# A minibinder against Clostridium single-stranded DNA-binding protein

## The starting interface

The starting design was a helical minibinder of 72 residues, modelled against the strands and loops of single-stranded DNA-binding protein from Clostridium. All structures and outcomes here came from computed predictions, not from measurements.

Target sequence: MNNVSLIGRITRDLELKDFNDGKGFYTKFTLAINRIQRKDSQPEADFINVLVWNTLAETMCKYLGKGSQIGLTGRLCSSSYIDKDGNKKYSMEVVAEDFKFLDKKKEIV

Starting binder sequence: SGMSAEEAMVMFAHAIEQGPYSRKILKKIIKQLKRVLRNMDGEEDAEYRENLEGFLRHFERELAEAEAEEAS

Predicted starting complex, target first:
Amino acid sequence: MNNVSLIGRITRDLELKDFNDGKGFYTKFTLAINRIQRKDSQPEADFINVLVWNTLAETMCKYLGKGSQIGLTGRLCSSSYIDKDGNKKYSMEVVAEDFKFLDKKKEIV
Amino acid sequence: SGMSAEEAMVMFAHAIEQGPYSRKILKKIIKQLKRVLRNMDGEEDAEYRENLEGFLRHFERELAEAEAEEAS
Repeated sequence: MNNVSLIGRITRDLELKDFNDGKGFYTKFTLAINRIQRKDSQPEADFINVLVWNTLAETMCKYLGKGSQIGLTGRLCSSSYIDKDGNKKYSMEVVAEDFKFLDKKKEIV
Repeated sequence: SGMSAEEAMVMFAHAIEQGPYSRKILKKIIKQLKRVLRNMDGEEDAEYRENLEGFLRHFERELAEAEAEEAS
């Protein structure tokens, strides 16, 4: 079983990336998730990397931006890649399967 | 080995953002991508295959450009 459910705010404007000549897209962003504050002054957040594919990525880029609050469901994905210097790097992100917009529709201008 | 199509998609999405790569590293990336495609049997989602082939075309174009610049 591999399921992740998150509520958080998008930390920067989204950018849609085309990887297949208009036939395949992705976007990547970081979701800020507030921690439960215990006893204290400073609020803290967890920052979770999210990757979104194709139609869902197009929809999210169209409607969401920095500061949007969303509910997100997906899977945790562990992967690796080769950086430009030839070093192997490891990554961990949530691959999104669905989202819900949680903000009020107040800022349509 | 046992890499899922989704794990491969994530890998190559990271790789595409690392560029530009040297010719040597591009050849390694392309070889790995071709191995993933070869190891996908016909039971995998056709969309994953199409998308991985999209990544392959991307890196093959980058390699061709790097080779052309070296020849000039």

Binder helix 1 lay across the target's strands. Its Met9, Val10 and Met11 rested against target Trp53, Leu51 and Tyr81, respectively, while its Glu6 and Glu17 formed salt bridges with target Arg75 and Lys28. The following loop and helix 2 met the target around Ile82. Helix 3 ran past the target loop from Phe19 to Lys23, setting binder Phe55 against target Phe19 and Trp53.

Each mutant was made from, and compared with, the current lead, meaning the best design up to that point.

## The strand face and its flanking loops

The first mutant, Glu7 to Gln with Glu17 to Asp, ranked better than the starting design. Gln7 kept a backbone hydrogen bond to target Ser79 and added a bond to the backbone of target Ser78. The shorter Asp17 retained the links to target Tyr26 and Lys28 and gained a salt bridge with target Lys17. Either gain could have helped, and both swaps were carried forward.

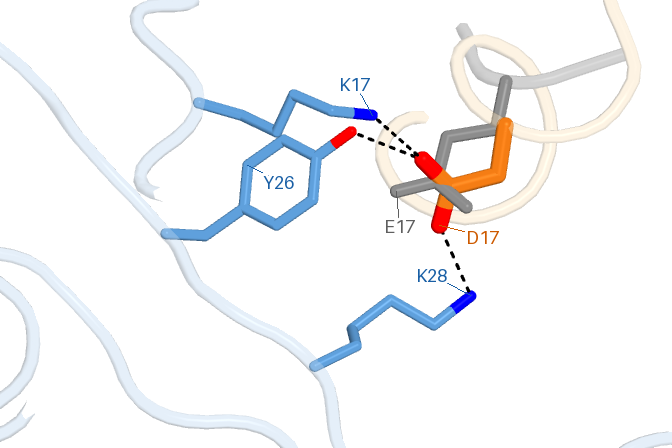
Binder Glu17 to Asp, with the old side chain in gray, the new one in orange, and target Lys17, Tyr26 and Lys28 in blue. Here and below, any dashes link polar atoms that lie close in one sampled model; some don't hold up in repeat predictions, and the text doesn't count them.

Ile25 to Leu with Phe55 to Ile came out far behind in the prediction and was dropped. Leu25 stayed against target Gly86 but left Asp85. Whereas Phe55 had touched both Phe19 and Trp53 of the target, Ile55 reached only Phe19. A smaller, branched side chain may have been unable to span the two rings, although neither swap was tested alone.

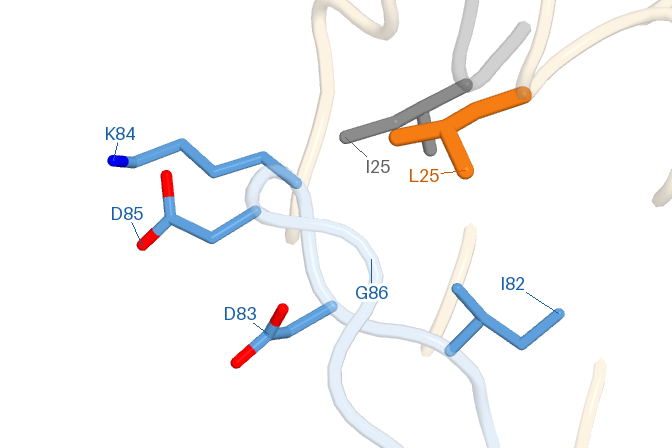
Binder Ile25 to Leu, beside target residues Ile82 through Gly86.

A mutant combining Gln7 to Glu, His14 to Asn and Leu26 to Thr was inferior by the score, leaving the current lead in place. Glu7 gave up the bond to the target Ser78 backbone. Asn14 kept hydrogen bonds to target Lys28 and Glu93 but lost the one to Ser91. Binder position 26 had no lasting contact with the target in either form, so any effect there was probably on helix 2 itself.

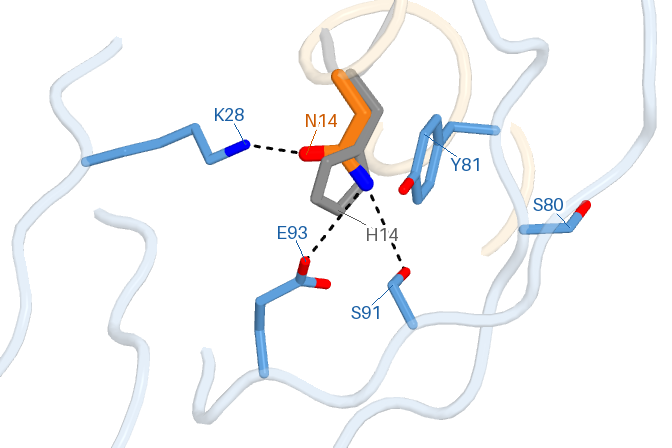
Binder His14 to Asn, with target Lys28, Tyr81, Ser91 and Glu93.

Ile29 to Leu with Gly54 to Met was predicted to diminish binding greatly and was not kept. Both positions had only grazed the target, but Leu29 now leaned on target Ile82, and Met54 on target Phe19 and Asn20. Binder Glu50 and Arg57 lost their hydrogen bonds to target Asn20, and Arg57 its salt bridge with target Asp21. The methionine's bulk may have disturbed these polar links.

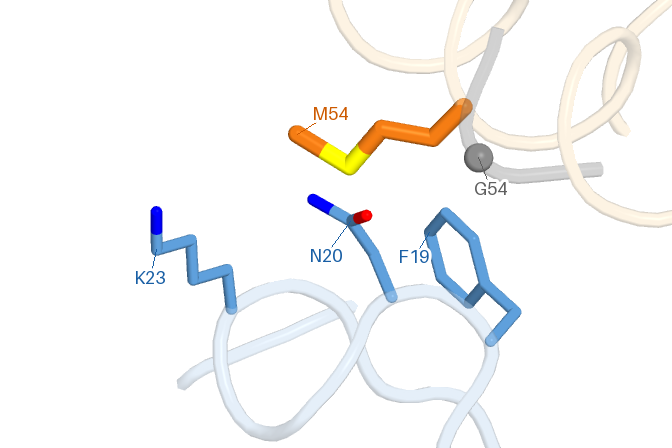
Binder Gly54 to Met, facing target Phe19, Asn20 and Lys23.

Together, Gly2 to His, His14 to Asn and Gln18 to Ala came out ahead in the prediction, and all three entered the current lead. This time Asn14 preserved the histidine's hydrogen bonds to target Lys28, Ser91 and Glu93, suggesting that a small amide could serve this polar site. Ala18 still touched target Tyr81 but lacked the glutamine's bond to the target Lys84 backbone, and binder position 2 remained outside the interface. The contacts did not explain the improvement.

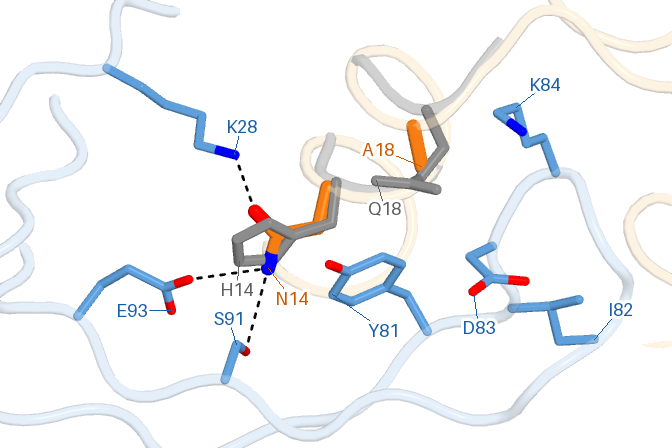
Binder His14 to Asn and Gln18 to Ala, with target Lys28, Tyr81 through Lys84, Ser91 and Glu93.

Met11 to Leu with Pro20 to Ala ranked worse and was set aside. Leu11 covered target Ser80 and Tyr81 as methionine had, and added a backbone hydrogen bond to target Ser79. Ala20, like proline, only brushed target Lys84. No lost contact accounted for the result, though removing proline might have loosened the binder's loop.

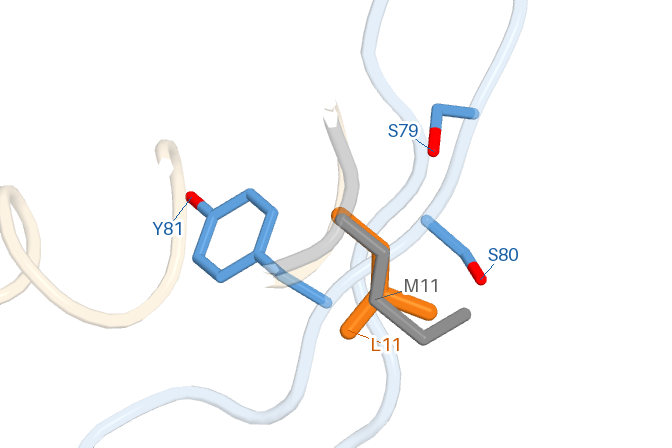
Binder Met11 to Leu, beside target Ser79, Ser80 and Tyr81.

## Around target Phe19 and Cys77

The mutant carrying Asp45 to Pro and His58 to Tyr was superior by the score and became the current lead. His58 had scarcely reached target Phe19, whereas Tyr58 settled against it, a plausible benefit of a larger aromatic side chain. Binder Asn51 also gained a hydrogen bond to target Asn54, although Arg57 of the binder lost its salt bridge with target Asp21. Pro45 did not engage the target but may have contributed by stiffening its loop.

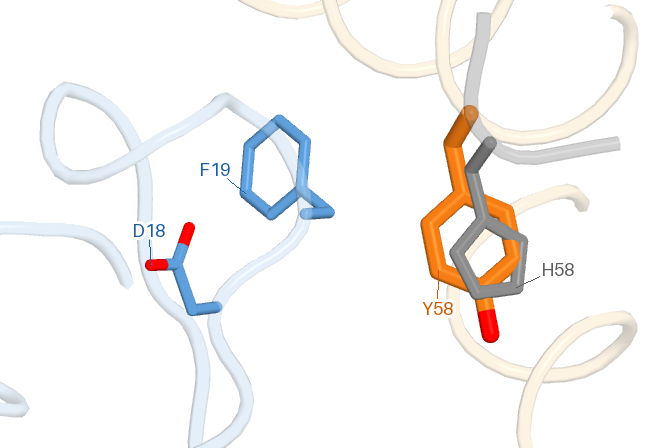
Binder His58 to Tyr, next to target Asp18 and Phe19.

Val10 to Arg with Tyr58 to Val ranked far worse, and neither swap was retained. Arg10 kept the valine's contacts with target Leu51 and Cys77 and hydrogen-bonded to target Ser78 and Ser79, but binder Gln7 lost its own bonds to those serines. The arginine also brought positive charge near target Arg75, and probably fitted this largely nonpolar spot poorly. Val58 still met target Phe19, though without an aromatic ring.

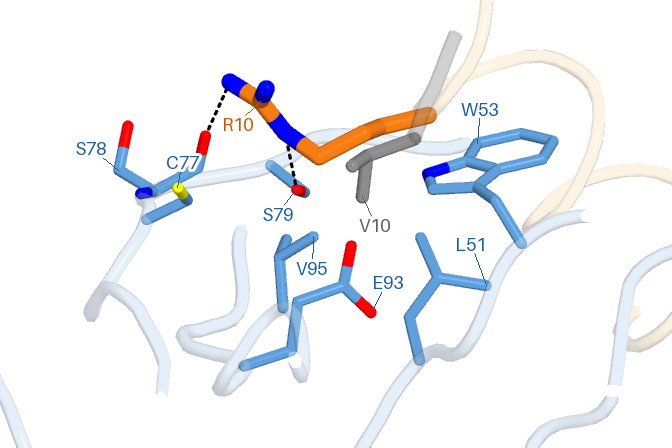
Binder Val10 to Arg, with target Leu51, Trp53, Cys77, Ser78 and Ser79.

The pairing of Ala15 to Gly and Gly54 to Ala came out behind in the prediction and was discarded. Binder position 15 stayed at the fringe of target Tyr81, but glycine may have destabilized helix 1. Ala54 pressed on target Phe19 and Asn20, and binder Glu50 again lost its bond to that asparagine. Even a methyl group may have crowded the target loop.

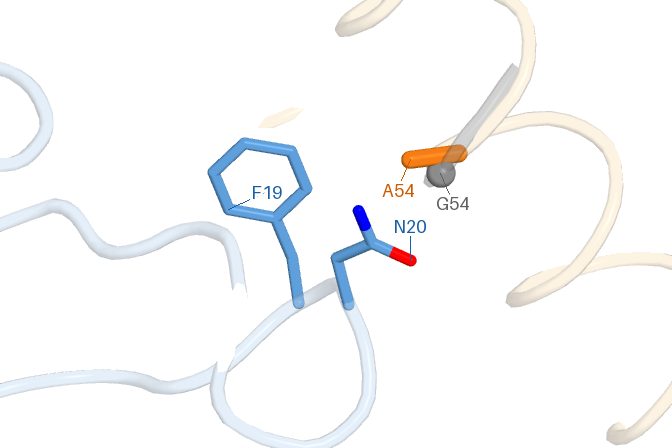
Binder Gly54 to Ala, opposite target Phe19 and Asn20.

Glu6 to Asn, Gln7 to His and Ile25 to Leu were jointly predicted to diminish binding, so the current lead stood. Neutral Asn6 lost the salt bridge with target Arg75. His7 remained against target Cys77 without the hydrogen bonds to target Ser78 and Ser79. Leu25 touched target Lys84 as well as Gly86, which apparently did not offset the polar losses.

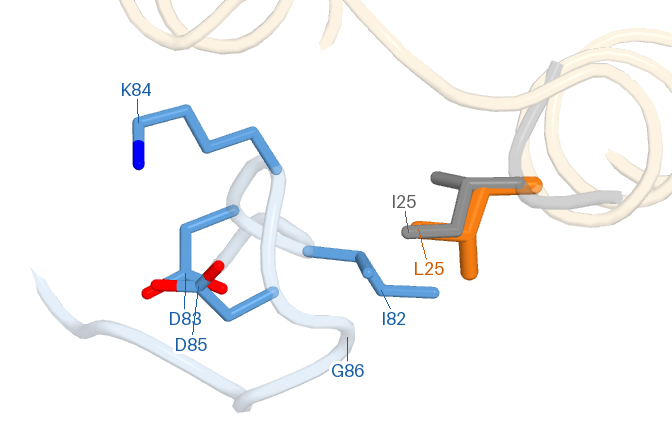
Binder Ile25 to Leu, with the target segment from Ile82 to Gly86.

With Asn51 to Phe and Tyr58 to Lys, the design was inferior by the score and was not adopted. Phe51 still met target Phe19 and Asn54, but its ring could not hydrogen-bond to the latter. Lys58 only skimmed target Asp18 and Phe19. Losing the hydrogen bond, the tyrosine's aromatic contact or both may have outweighed a restored salt bridge between binder Arg57 and target Asp21.

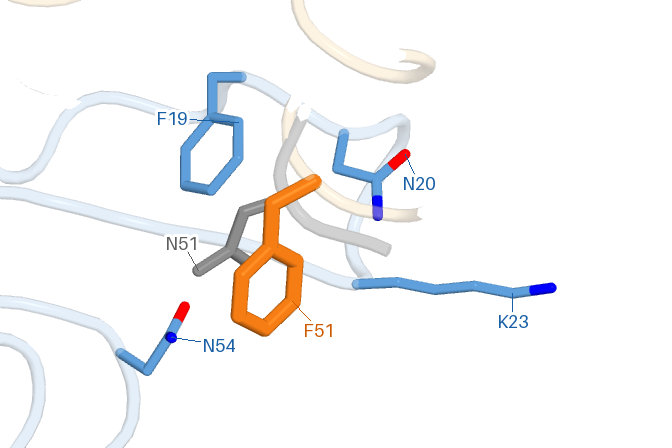
Binder Asn51 to Phe, with target Phe19, Asn20, Lys23 and Asn54.

Glu6 to Lys with Gln7 to Glu ranked worse and was rejected. Lys6 found a salt bridge with target Glu97 but placed positive charge beside target Arg75, the glutamate's former partner. Glu7 again lacked the bond to the target Ser78 backbone and also left target Cys77. Both the charge reversal and these losses were plausible costs.

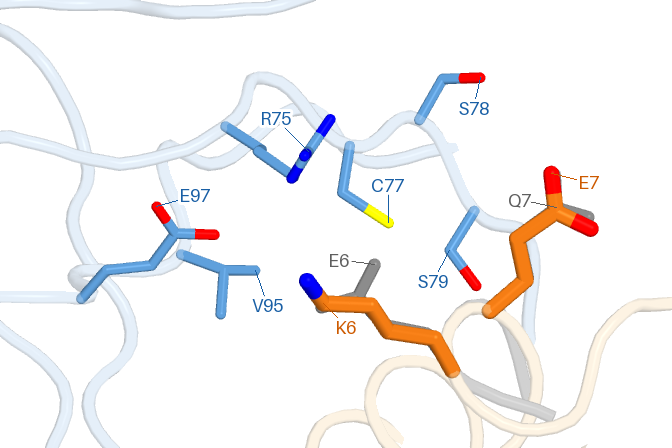
Binder Glu6 to Lys and Gln7 to Glu, with target Arg75, Cys77, Ser78, Ser79 and Glu97.

## Around target Asn20, Trp53 and Tyr81

Glu50 to Asp with Gly54 to Tyr was far inferior by the score, and the current lead was unchanged. Asp50 preserved the hydrogen bond to target Asn20, while Tyr54 lay against target Phe19 and Asn20. Across the interface, binder Ala13 lost its hydrogen bond to target Tyr26, binder Ile16 left that ring, and binder Asn14 lost its bond to target Ser91. The added bulk may have shifted how the whole binder sat.

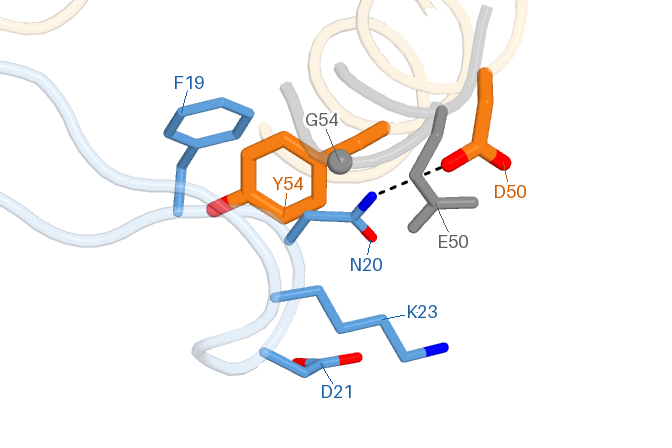
Binder Glu50 to Asp and Gly54 to Tyr, beside target Phe19, Asn20, Asp21 and Lys23.

A mutant with Asn14 to Met, Phe55 to His and Arg57 to Gly came out far behind in the prediction and went no further. Met14 touched target Lys28, Tyr81 and Glu93 but made none of the asparagine's hydrogen bonds. His55 still met target Phe19 and Trp53, with a more polar ring. Gly57 lost the arginine's bond to target Asn20, and binder Glu50 also let go of that residue. Any of the swaps could have contributed.

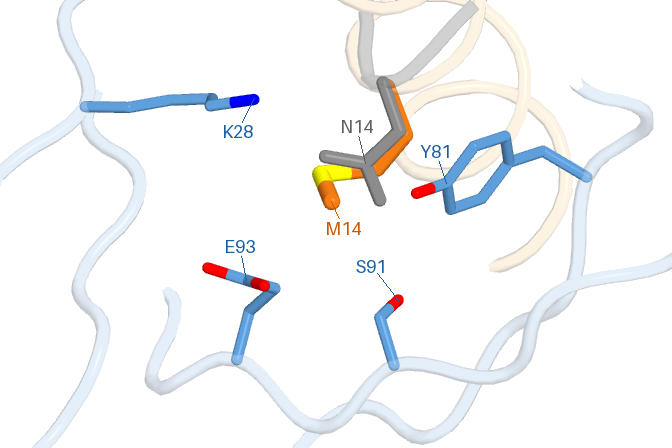
Binder Asn14 to Met, among target Lys28, Tyr81, Ser91 and Glu93.

Met9 to Gln with Met11 to Val was predicted to diminish binding sharply and was dropped. Gln9 remained on target Trp53, and Val11 touched target Ser79 as well as Ser80 and Tyr81, while binder Gln7 lost its backbone bond to Ser79. These modest changes did not explain so large a fall. A polar amide may have suited the tryptophan less well, and valine is generally a poorer helix former than methionine.

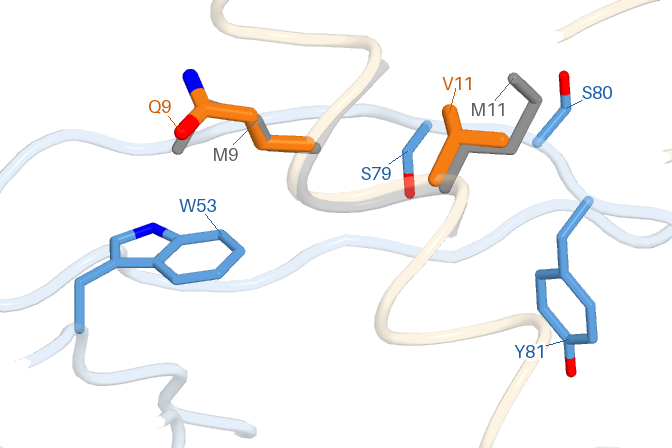
Binder Met9 to Gln and Met11 to Val, with target Trp53, Ser79, Ser80 and Tyr81.

Glu6 to Tyr, Ala18 to Leu and Ile25 to Val together ranked far worse and were not kept. Tyr6 exchanged the salt bridge with target Arg75 for a hydrogen bond to target Trp53 and contact with target Cys77 and Val95. Leu18 gained a backbone hydrogen bond with target Lys84, and Val25 reached target Asp85. However, binder Met11 left target Tyr81, and binder Asn14 and Asn51 lost their bonds to target Ser91 and Asn54, respectively. The new contacts seemingly displaced more useful ones.

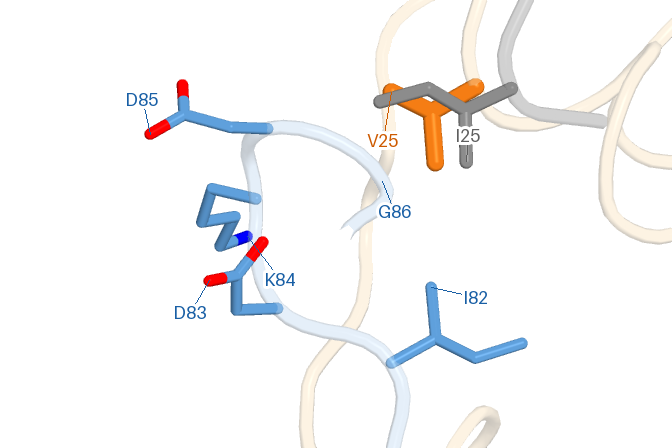
Binder Ile25 to Val, alongside target Ile82 through Gly86.

## The whole interface

The best design overall carried Gly2 to His, Glu7 to Gln, His14 to Asn, Glu17 to Asp, Gln18 to Ala, Asp45 to Pro and His58 to Tyr. It ranked far better than the start, and its interface was predicted with confidence.

Final binder sequence: SHMSAEQAMVMFANAIDAGPYSRKILKKIIKQLKRVLRNMDGEEPAEYRENLEGFLRYFERELAEAEAEEAS

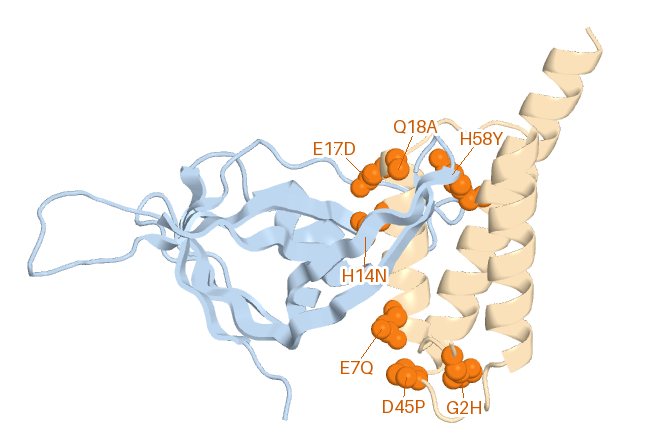
The whole final complex, with the target in pale blue, the binder in pale orange and side chains that differ from the start as orange spheres.

Because swaps always came in groups, preferences at single positions remained inferences. On binder helix 1, the predictions favored an acid at position 6 for target Arg75, glutamine at 7 for target Ser78 and Ser79, a hydrogen-bonding side chain at 14 for target Lys28, Ser91 and Glu93, and aspartate at 17 for target Lys17 and Lys28. Between these polar anchors, they favored nonpolar binder Met9, Val10 and Met11 over target Trp53, Leu51 and Tyr81.

On binder helix 3, the predictions favored aromatic Phe55 and Tyr58 around target Phe19, Asn51 bonded to target Asn54, and Glu50 and Arg57 bonded to target Asn20, with glycine at binder position 54 leaving room for the target loop. They disfavored added bulk at that glycine, positive charge near target Arg75, and trading established hydrogen bonds or salt bridges for extra nonpolar contact.